Researcher: The target is the NADPH-dependent FMN reductase-like domain-containing protein from Ligilactobacillus aviarius, and the binder is a nanobody, numbered straight along its chain.
Target sequence: MPKIAVIYGSSRHNGTGDRVVNHFKKVASTIKDAEIKFLTVRDYDLPFFDDDVPLMVPDRQLTGNAQKWVEDVKDADGYLIITPEYNRSIPEVLKNGIDYLGYEIKGKPVKIVSYSINMAGGAKAATALVDMLHMLNAVALPTNTALSKAQEWLNADGSFNQDADGYKYNVETAQNAFQEIIYYANALKDSPYQK
Starting binder sequence: QVKLQQSGGGLVQPGGSLRLSCAASESIFNADAMGWYRQAPGNQRELVATILSDGGIIYADSVKGRFTISRDNAKNTVYLQMNNLEPGDTAVYYCNLLLRRSPAVAVLYWGQGTQVTVSS

Predicted structure:
Amino acid sequence: MPKIAVIYGSSRHNGTGDRVVNHFKKVASTIKDAEIKFLTVRDYDLPFFDDDVPLMVPDRQLTGNAQKWVEDVKDADGYLIITPEYNRSIPEVLKNGIDYLGYEIKGKPVKIVSYSINMAGGAKAATALVDMLHMLNAVALPTNTALSKAQEWLNADGSFNQDADGYKYNVETAQNAFQEIIYYANALKDSPYQK
Amino acid sequence: QVKLQQSGGGLVQPGGSLRLSCAASESIFNADAMGWYRQAPGNQRELVATILSDGGIIYADSVKGRFTISRDNAKNTVYLQMNNLEPGDTAVYYCNLLLRRSPAVAVLYWGQGTQVTVSS
């Protein structure tokens, strides 16, 4: 079974992103063909990245919360990154977490799930993230999922608001994102690109 | 690390009852979710029942009114009471648990599965 890490990159509490991650937690409880863990970047309390860091050096020494973060990220076969859009990019907390990474995600697949309170669904943050993932030699999957106006069709606990128009368009969206990342994680785990 | 030990399956006649148990090796008090699945031979797995972190419960339509999910935090155990069993309920049943490991990390764990067979 592949190990899937769901990485949640919002810096805000009690916002739309918390609803989205709670929804993904509910859906994850229905998935038996993967080991799933949720990593909330802001809760690692990462100091601002300021090290003289050879990011691509294997087994580099980190300490404290940064070491925990990198080890938790390394211990997965594929990733599902949930991100809002802050000023047409990803949040600074997620960028800081990414800045601690080197080869830990190399050759591993990544599904991007962006969200916003408007119709854009965080699409520009998702595009910016693809470029960052390519820098880390990750396999950004060919399609991104954008969750438009997610606060309208998700309740605070992540259950659907079935009275909202967005509900019927998003009934299977999280399940489909999990199925996609599980497929690629299995494929690349079983047949890694050897260089 | 966390182990989910399942028990309580077996062979039963149509109309009978079984109670499945799923005992965790750690506290389930702060679980984000816990649930039961089943998979019959040649079929996709399906959700049977889920308890959410707020206490909300979801049942598959095929088991509503016949099955009851419950939890006992003192025993770190999740139960599935299955009443009025039908041959279509024959499957391997799996429990799962979404457990917080730290403020930043939650992990999904699976039980080993237990066979339920409904036949005369």
Every structure and every binding effect discussed here is computed, and none has been measured. The first variant is L108Q, in CDR3. What does it do?

Modeller: Predicted affinity decreases sharply, so the starting design remains the incumbent. There, the binder's Leu108 lies against the target's Ile36 and also pairs with it, backbone to backbone. With Gln108, the model finds no placement it can trust. A likely reason is polarity: glutamine is a poor match for a greasy isoleucine.

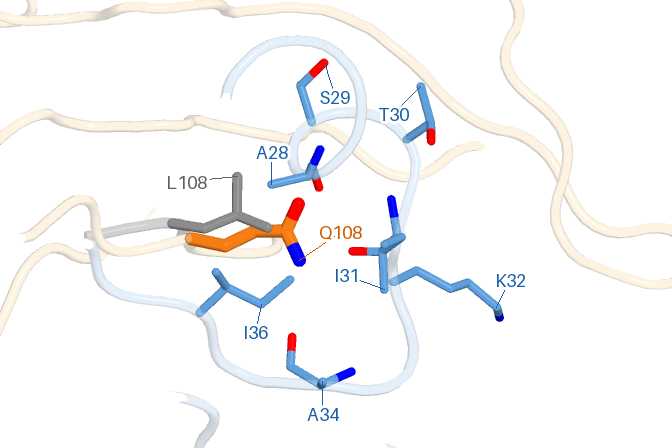
Close-up of L108Q laid onto the earlier design's pose, with the old side chain in gray, the new one in orange and target residues including Ser29 and Ile36 in blue. Here and below, any dashes link polar atoms that lie close in one sampled model; some don't hold up in repeat predictions, and the text doesn't count them.

Researcher: Next is T50I, in CDR2. It swaps a small polar residue for a greasy one. How does it fare?

Modeller: Computed binding goes down by a large margin, and the incumbent stays. Thr50 only grazes the target's Ser29, while the Ile50 variant has no dependable pose. Losing the hydroxyl beside a serine may hurt, but so slight a contact doesn't account for so large a drop.

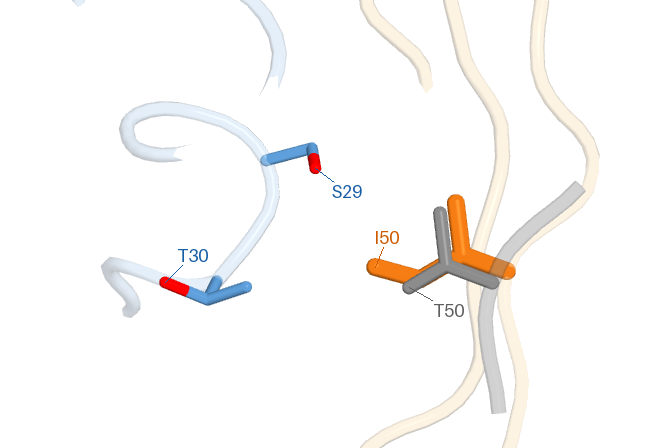
Close-up of T50I, with the target's Ser29 and Thr30.

Researcher: Now three substitutions at once, D32A/N96S/V105I. The first is in CDR1, the others in CDR3. What happens to the incumbent's contacts?

Modeller: The variant falls far behind in predicted affinity and is dropped. In the incumbent, Asp32 forms a salt bridge with the target's Lys25, the Asn96 side chain hydrogen-bonds to the backbone of Ser29, and Val105 rests on Leu39. None of these can be followed into the variant, whose pose is unreliable. Removing the negative charge opposite Lys25 is a plausible cause, but the three changes can't be separated.

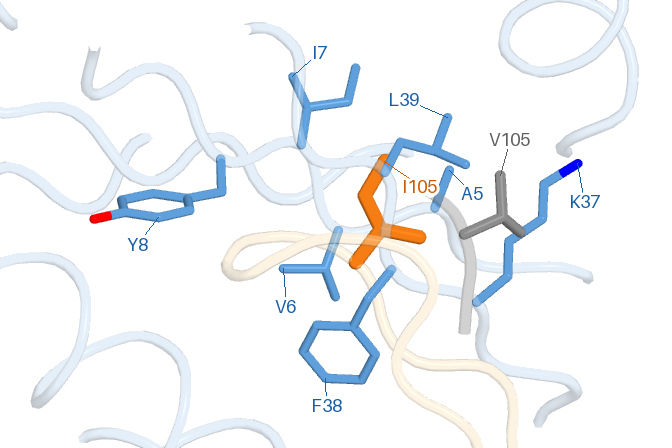
Close-up of V105I, from the triple variant laid onto the earlier design's pose, with the target's Lys37, Phe38 and Leu39.

Researcher: P103G is a single change in CDR3, from the stiffest residue to the most flexible. Does the loop tolerate it?

Modeller: Not in the model: computed binding drops steeply, and the incumbent is unchanged. Pro103 makes only a marginal contact with the target's Asp43, and Gly103 leaves no pose to rely on. The lost contact is too small to explain this. Perhaps the proline matters more for holding the loop in shape.

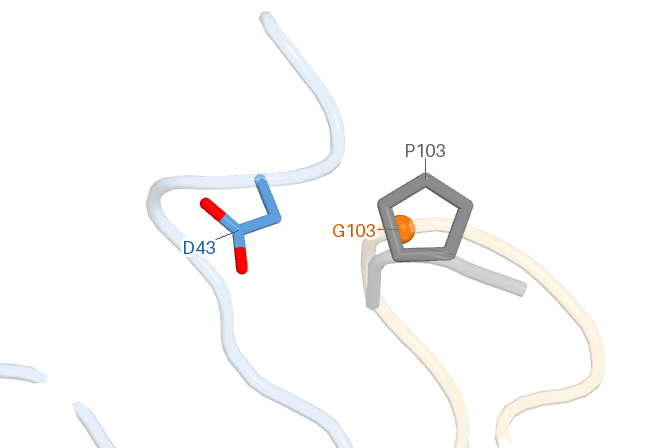
Close-up of P103G, with the target's Asp43.

Researcher: L52I, in CDR2, keeps the side chain greasy and the same size but moves the branch. What is the effect?

Modeller: Predicted affinity is essentially unchanged, so the incumbent is kept. Leu52 sits against the target's Lys26, whereas Ile52 has no lasting contact with the target. That contact seems to contribute little in this setting, since losing it costs nothing noticeable.

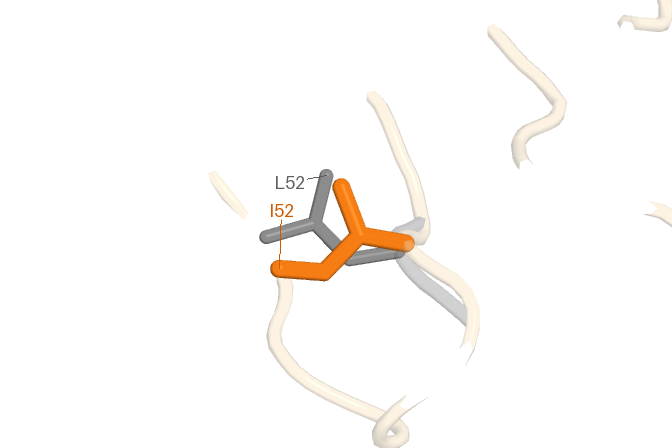
Close-up of L52I, with the old binder laid onto the new pose and no target residue near enough to be drawn.

Researcher: I58D is also in CDR2, and puts an acid where there was a greasy residue. Which way does it go?

Modeller: Computed binding goes up, and the variant becomes the incumbent, so Asp58 is carried forward. The contacts don't show why: neither Ile58 nor Asp58 has a steady partner on the target. A negative charge may simply suit a surface that presents lysines such as Lys25 and Lys26.

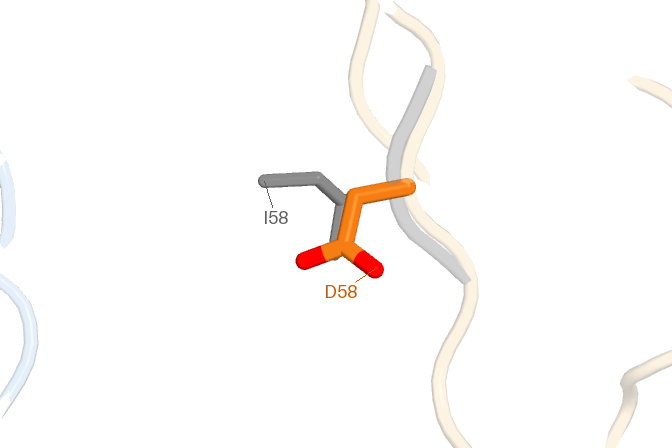
Close-up of I58D, with the old binder laid onto the new pose and no target residue near enough to be drawn.

Researcher: With Asp58 in place, A33V adds a little bulk in CDR1. Does it register?

Modeller: Hardly: predicted affinity stays about level, and Ala33 is retained. Ala33 has no steady contact, while Val33 just reaches the target's Ser29. Nearby, the side chain of the binder's Tyr37 picks up a hydrogen bond to the backbone of Ser29. These gains look too modest to shift the prediction.

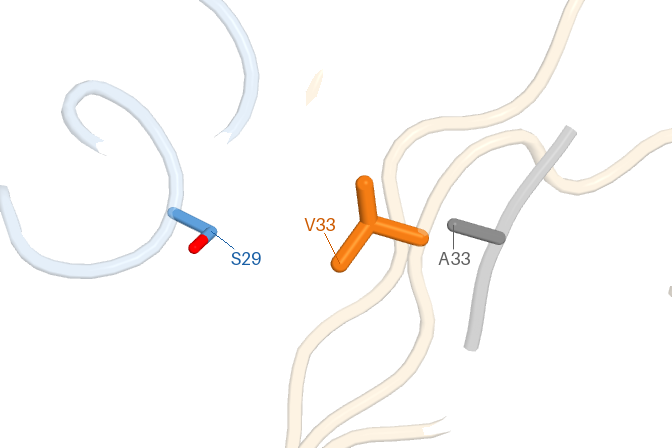
Close-up of A33V, with the target's Ser29.

Researcher: Another triple, D54G/A104P/A106E, changes one residue in CDR2 and two in CDR3. What does the model say?

Modeller: Predicted affinity decreases greatly, and the incumbent holds. Asp54 has no steady contact to lose. The CDR3 residues do: Ala104 and Ala106 pair through their backbones with the target's Thr40 and Phe38, and Ala104 also touches Asp43 and Tyr44. The variant has no credible pose. Proline's stiffness or glutamate's bulk and charge could disrupt this stretch, though the triple can't say which change is responsible.

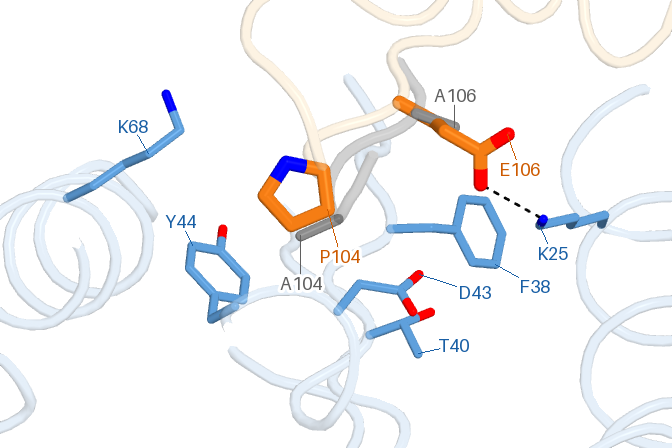
Close-up of A104P and A106E from the triple variant, with target residues including Phe38, Thr40, Asp43 and Tyr44.

Researcher: Back in CDR2, L52F/D54S brings in an aromatic ring and removes an acid. Is there a change?

Modeller: Yes, computed binding goes up, and both substitutions join Asp58 in the new incumbent. Leu52 and Asp54 have no steady contacts beforehand. Now Phe52 lies on the target's Lys26, and Asp58 forms a salt bridge with that same lysine. Ser54 remains without a steady partner. The new contacts around Lys26 probably help, but the pair doesn't reveal how much each substitution adds.

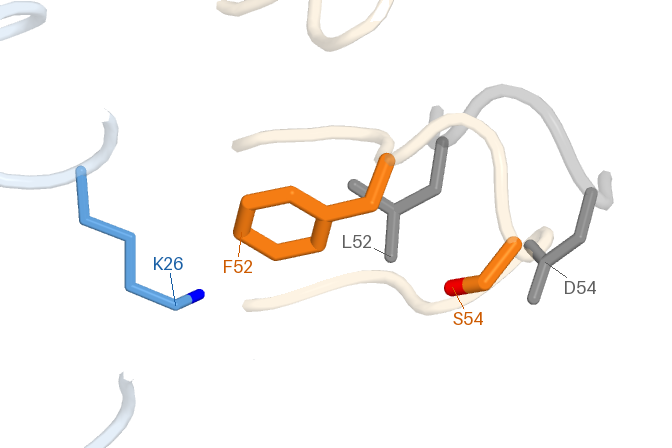
Close-up of L52F and D54S, with the target's Lys26.

Researcher: A104P/A106E now comes without a change at position 54. Does the CDR3 pair behave differently on this incumbent?

Modeller: No, predicted affinity again falls a long way, and both alanines stay. The same backbone pairings with the target's Thr40 and Phe38 are at stake, and again no pose can be trusted. So the CDR3 pair is enough to cause a large predicted loss without D54G. Stiffness at 104 and charge at 106 remain the likely suspects, still not told apart.

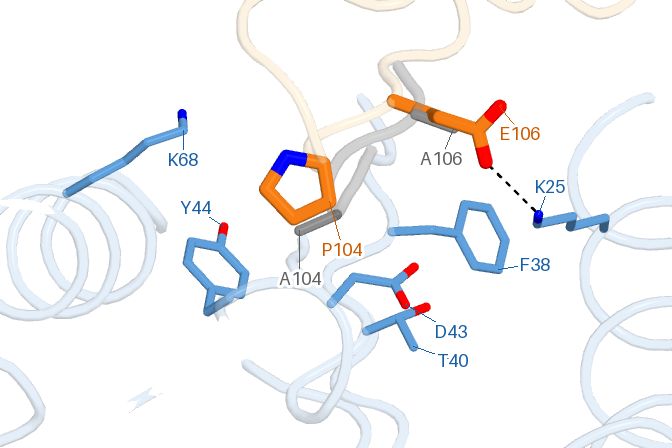
Close-up of A104P and A106E, with target residues including Phe38, Thr40, Asp43 and Tyr44.

Researcher: L98M/L108M replaces two CDR3 leucines with longer, more flexible methionines. Both stay greasy. Is that enough?

Modeller: It isn't, as computed binding goes down heavily and the leucines are kept. Leu98 touches the target's Lys25 and Phe38, but Met98 keeps only Phe38. Met108 still pairs with Ile36 through the backbone, though its side chain shifts from Ile36 to Ser29 while staying on Ala28. The binder's Leu47 also loses Thr30. Methionine's flexibility may make for a looser fit, but the surviving contacts leave much of the drop unexplained.

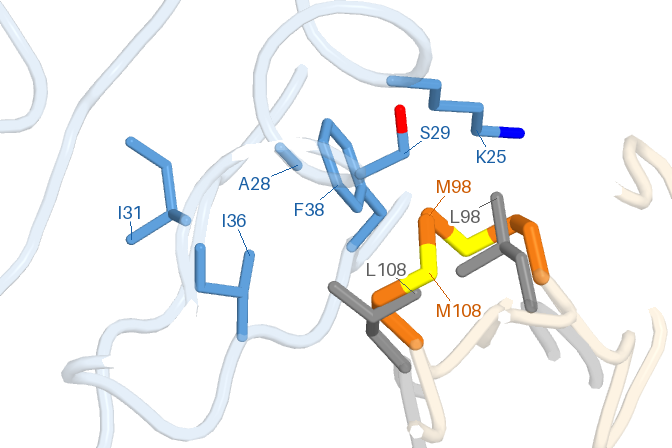
Close-up of L98M and L108M, with target residues including Lys25, Ala28, Ile36 and Phe38.

Researcher: G56R puts a long, positively charged side chain in CDR2, where glycine has no steady contact. How does that play out?

Modeller: Predicted affinity decreases, plainly though not drastically, and Gly56 stays. Arg56 does find partners, with a salt bridge to the target's Asp157 and a hydrogen bond to Ser159. It also comes close to Lys26, which carries the same charge. That repulsion may outweigh the gains, and two other binder arginines, Arg45 and Arg100, now sit near Lys32 and Lys25.

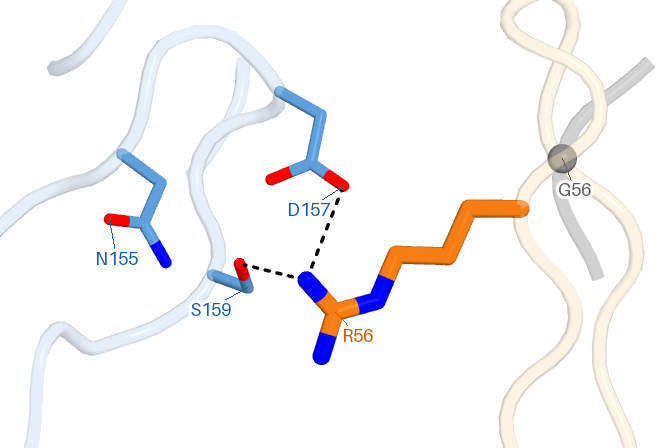
Close-up of G56R, with the target's Asn155, Asp157 and Ser159.

Researcher: F52V/A106E/L108P combines one CDR2 change with two in CDR3. What becomes of it?

Modeller: Computed binding drops severely, leaving the incumbent as it was. Phe52 gives up its place on the target's Lys26, and the backbone pairings of Ala106 with Phe38 and Leu108 with Ile36 can't be traced in the variant, which has no reliable pose. A stiff proline and a charged glutamate are both awkward in this paired stretch, so the blame can't be assigned to one substitution.

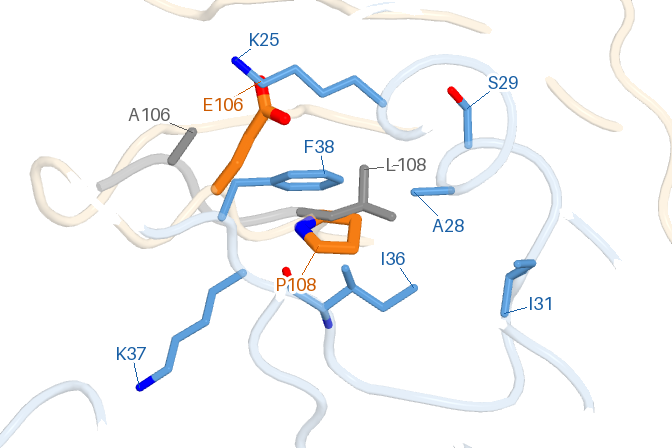
Close-up of A106E and L108P, from the triple variant laid onto the earlier design's pose, with target residues including Ala28, Ile36 and Phe38.

Researcher: A33V/F52L/G56R brings back two substitutions already seen singly, and returns position 52 to leucine. Where does this combination land?

Modeller: Predicted affinity increases by a large margin. Val33, Leu52 and Arg56 all enter the incumbent, beside Ser54 and Asp58. Val33 now rests on the target's Lys25, Leu52 touches both Lys26 and Asp157, and Arg56 lies against Ser159. Ser54 gains a hydrogen bond to Asp157. Val107 and Trp110 each give up a contact, with Lys37 and Ile31. Arg56 is no longer seen crowding Lys26, which may be part of the gain, but the credit belongs to the combination.

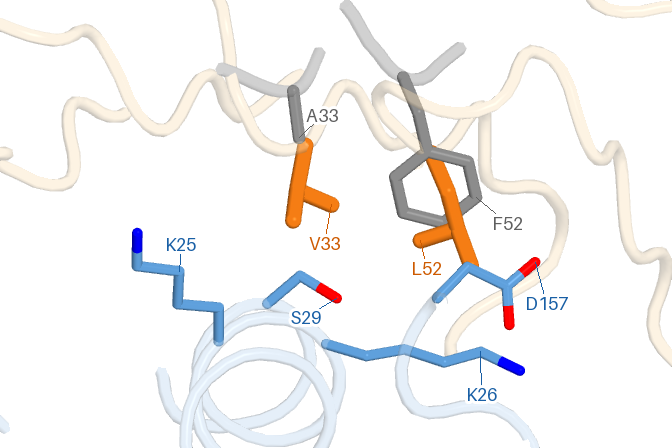
Close-up of A33V and F52L, with the target's Lys25, Lys26, Ser29 and Asp157.

Researcher: A106Y tests position 106 on its own, with a large aromatic ring in place of a methyl group. What follows?

Modeller: Computed binding goes down a great deal, and Ala106 stays. Tyr106 keeps the backbone pairing with the target's Phe38 and even gains contact with Lys25. Elsewhere, the binder's Arg45 loses its salt bridge with Asp33, and Tyr37 comes away from Lys32. The ring may simply be too bulky for this spot, forcing losses around it.

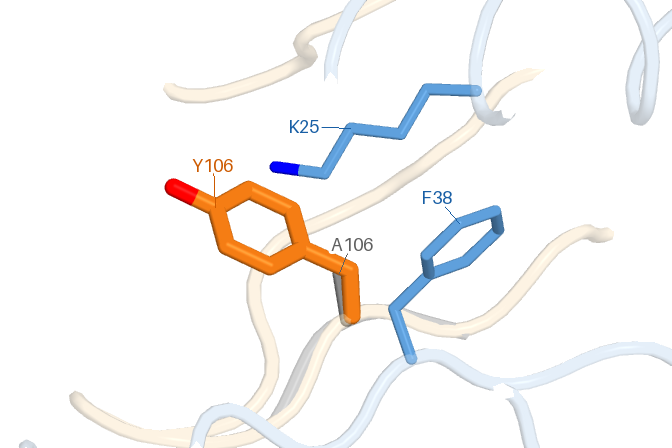
Close-up of A106Y, with the target's Lys25 and Phe38.

Researcher: L98F/V105Y/V107K changes three greasy CDR3 residues, two to aromatics and one to a lysine. How does the model rate it?

Modeller: Far lower in predicted affinity, so the incumbent is untouched. Leu98 contacts the target's Lys25 and Phe38, Val105 covers Leu39, and Val107 skims Ile36 and Lys37. The variant has no convincing pose. A lysine near Lys37 invites repulsion, and the aromatics add bulk, but the triple doesn't separate these effects.

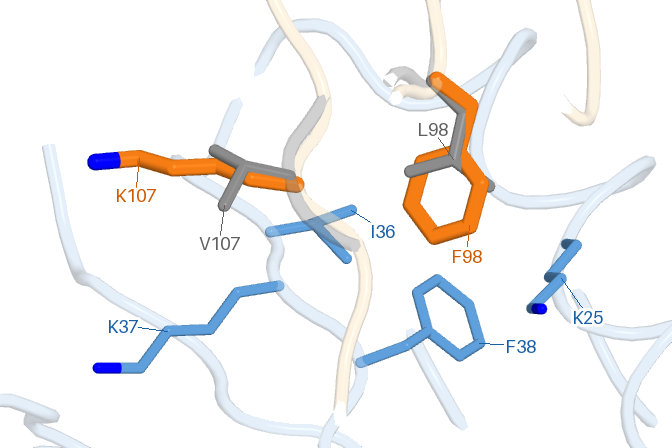
Close-up of L98F and V107K, from the triple variant laid onto the earlier design's pose, with the target's Lys25, Ile36, Lys37 and Phe38.

Researcher: D32Y isolates the CDR1 position facing Lys25. Can an aromatic ring stand in for the acid?

Modeller: The prediction says no: computed binding falls far, and Asp32 is retained. Tyr32 still touches the target's Lys25 but can't replace the salt bridge. Val33 moves from Lys25 to Ser29, and Arg45 loses its salt bridge with Asp33. Losing the negative charge opposite a lysine is the simplest explanation.

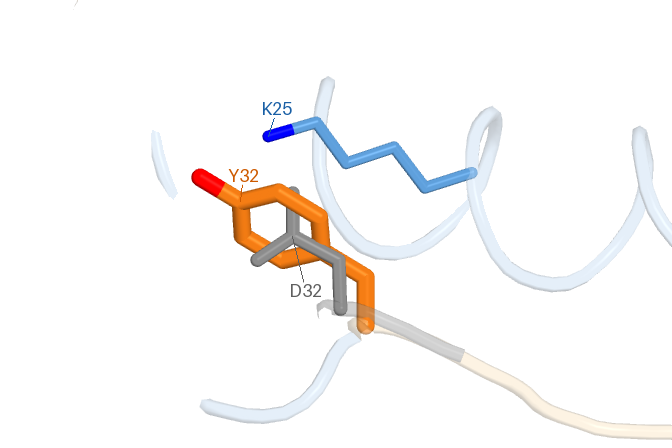
Close-up of D32Y, with the target's Lys25.

Researcher: L98F/A106S pairs an aromatic at 98 with a small, polar residue at 106. Does the interface accept it?

Modeller: Predicted affinity decreases, by a clear but not extreme amount, and the incumbent stands. Phe98 keeps Lys25 and Phe38 and adds Ala28 and Ser29 on the target. Ser106 preserves the backbone pairing with Phe38. Yet Arg45 loses its salt bridge with Asp33, Tyr37 leaves Lys32, and Leu47 leaves Thr30. The larger ring may disturb its surroundings, though the serine can't be ruled out.

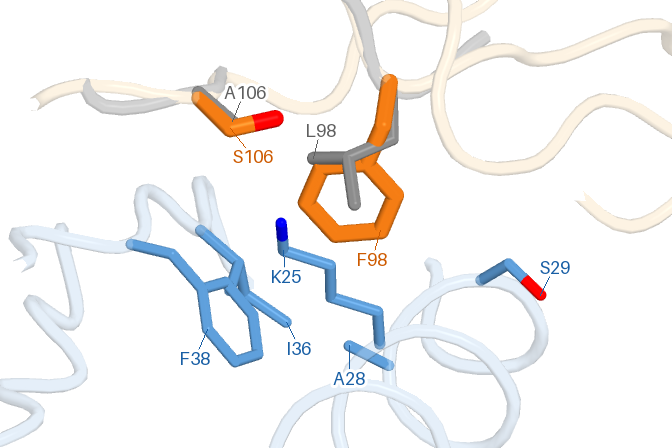
Close-up of L98F and A106S, with the target's Lys25, Ala28, Ser29, Ile36 and Phe38.

Researcher: Which design stands at the end, and how does it compare with the start?

Modeller: It is the A33V/F52L/G56R variant, which also carries D54S and I58D. Position 52 is back to its original leucine, so four residues differ from the start: A33V/D54S/G56R/I58D. Its predicted affinity is far above that of the starting design, and its modelled interface is confident.
Final binder sequence: QVKLQQSGGGLVQPGGSLRLSCAASESIFNADVMGWYRQAPGNQRELVATILSSGRIDYADSVKGRFTISRDNAKNTVYLQMNNLEPGDTAVYYCNLLLRRSPAVAVLYWGQGTQVTVSS

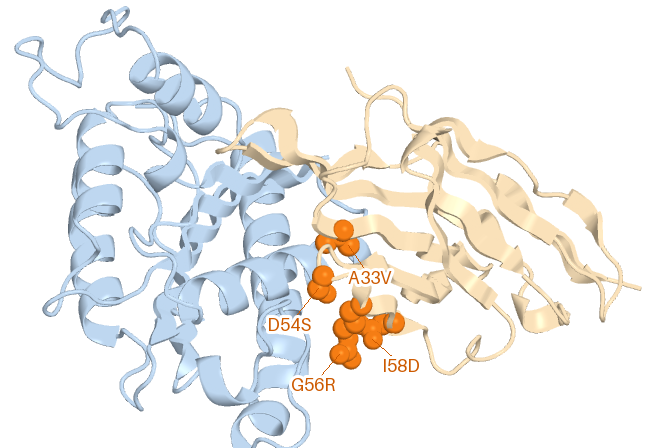
The whole final complex, with the target in pale blue, the binder in pale orange and the side chains that differ from the start as orange spheres.

Researcher: What, then, does this target want from a binder?

Modeller: The predictions favor a greasy, closely fitted CDR3 flanked by well-placed charges. Leu98, Val105 and Leu108 cover the target's Phe38, Leu39 and Ile36, while Ala104, Ala106 and Leu108 pair with its backbone. At 108, leucine is favored: glutamine alone is costly, and methionine and proline appear only in losing combinations. At 106, alanine is favored. Tyrosine alone does badly, glutamate fails in every combination tried, and serine loses alongside L98F. Substitutions at 98, 104, 105 and 107 were never tested singly, so caution there is sensible but unproven.

In CDR1, an acid at 32 suits Lys25, and tyrosine is a poor substitute. In CDR2, aspartate at 58 helps by itself and later bridges to Lys26. Position 52 is more forgiving: isoleucine is neutral in the starting design, and leucine and phenylalanine both appear in improved designs. Serine at 54 replaces an acid that starts out near the like-charged Asp157, though its gain arrives together with L52F.

Arg56 depends on context, since it lowers predicted affinity alone but belongs to the best combination. Val33 is likewise neutral alone and useful in company. Thr50 and Pro103 are best left in place, even though their slight contacts don't explain why.

What to avoid, then, is bulk or charge at 106, a polar side chain at 108, loss of the acid at 32, and new positive charge crowding the target's lysines.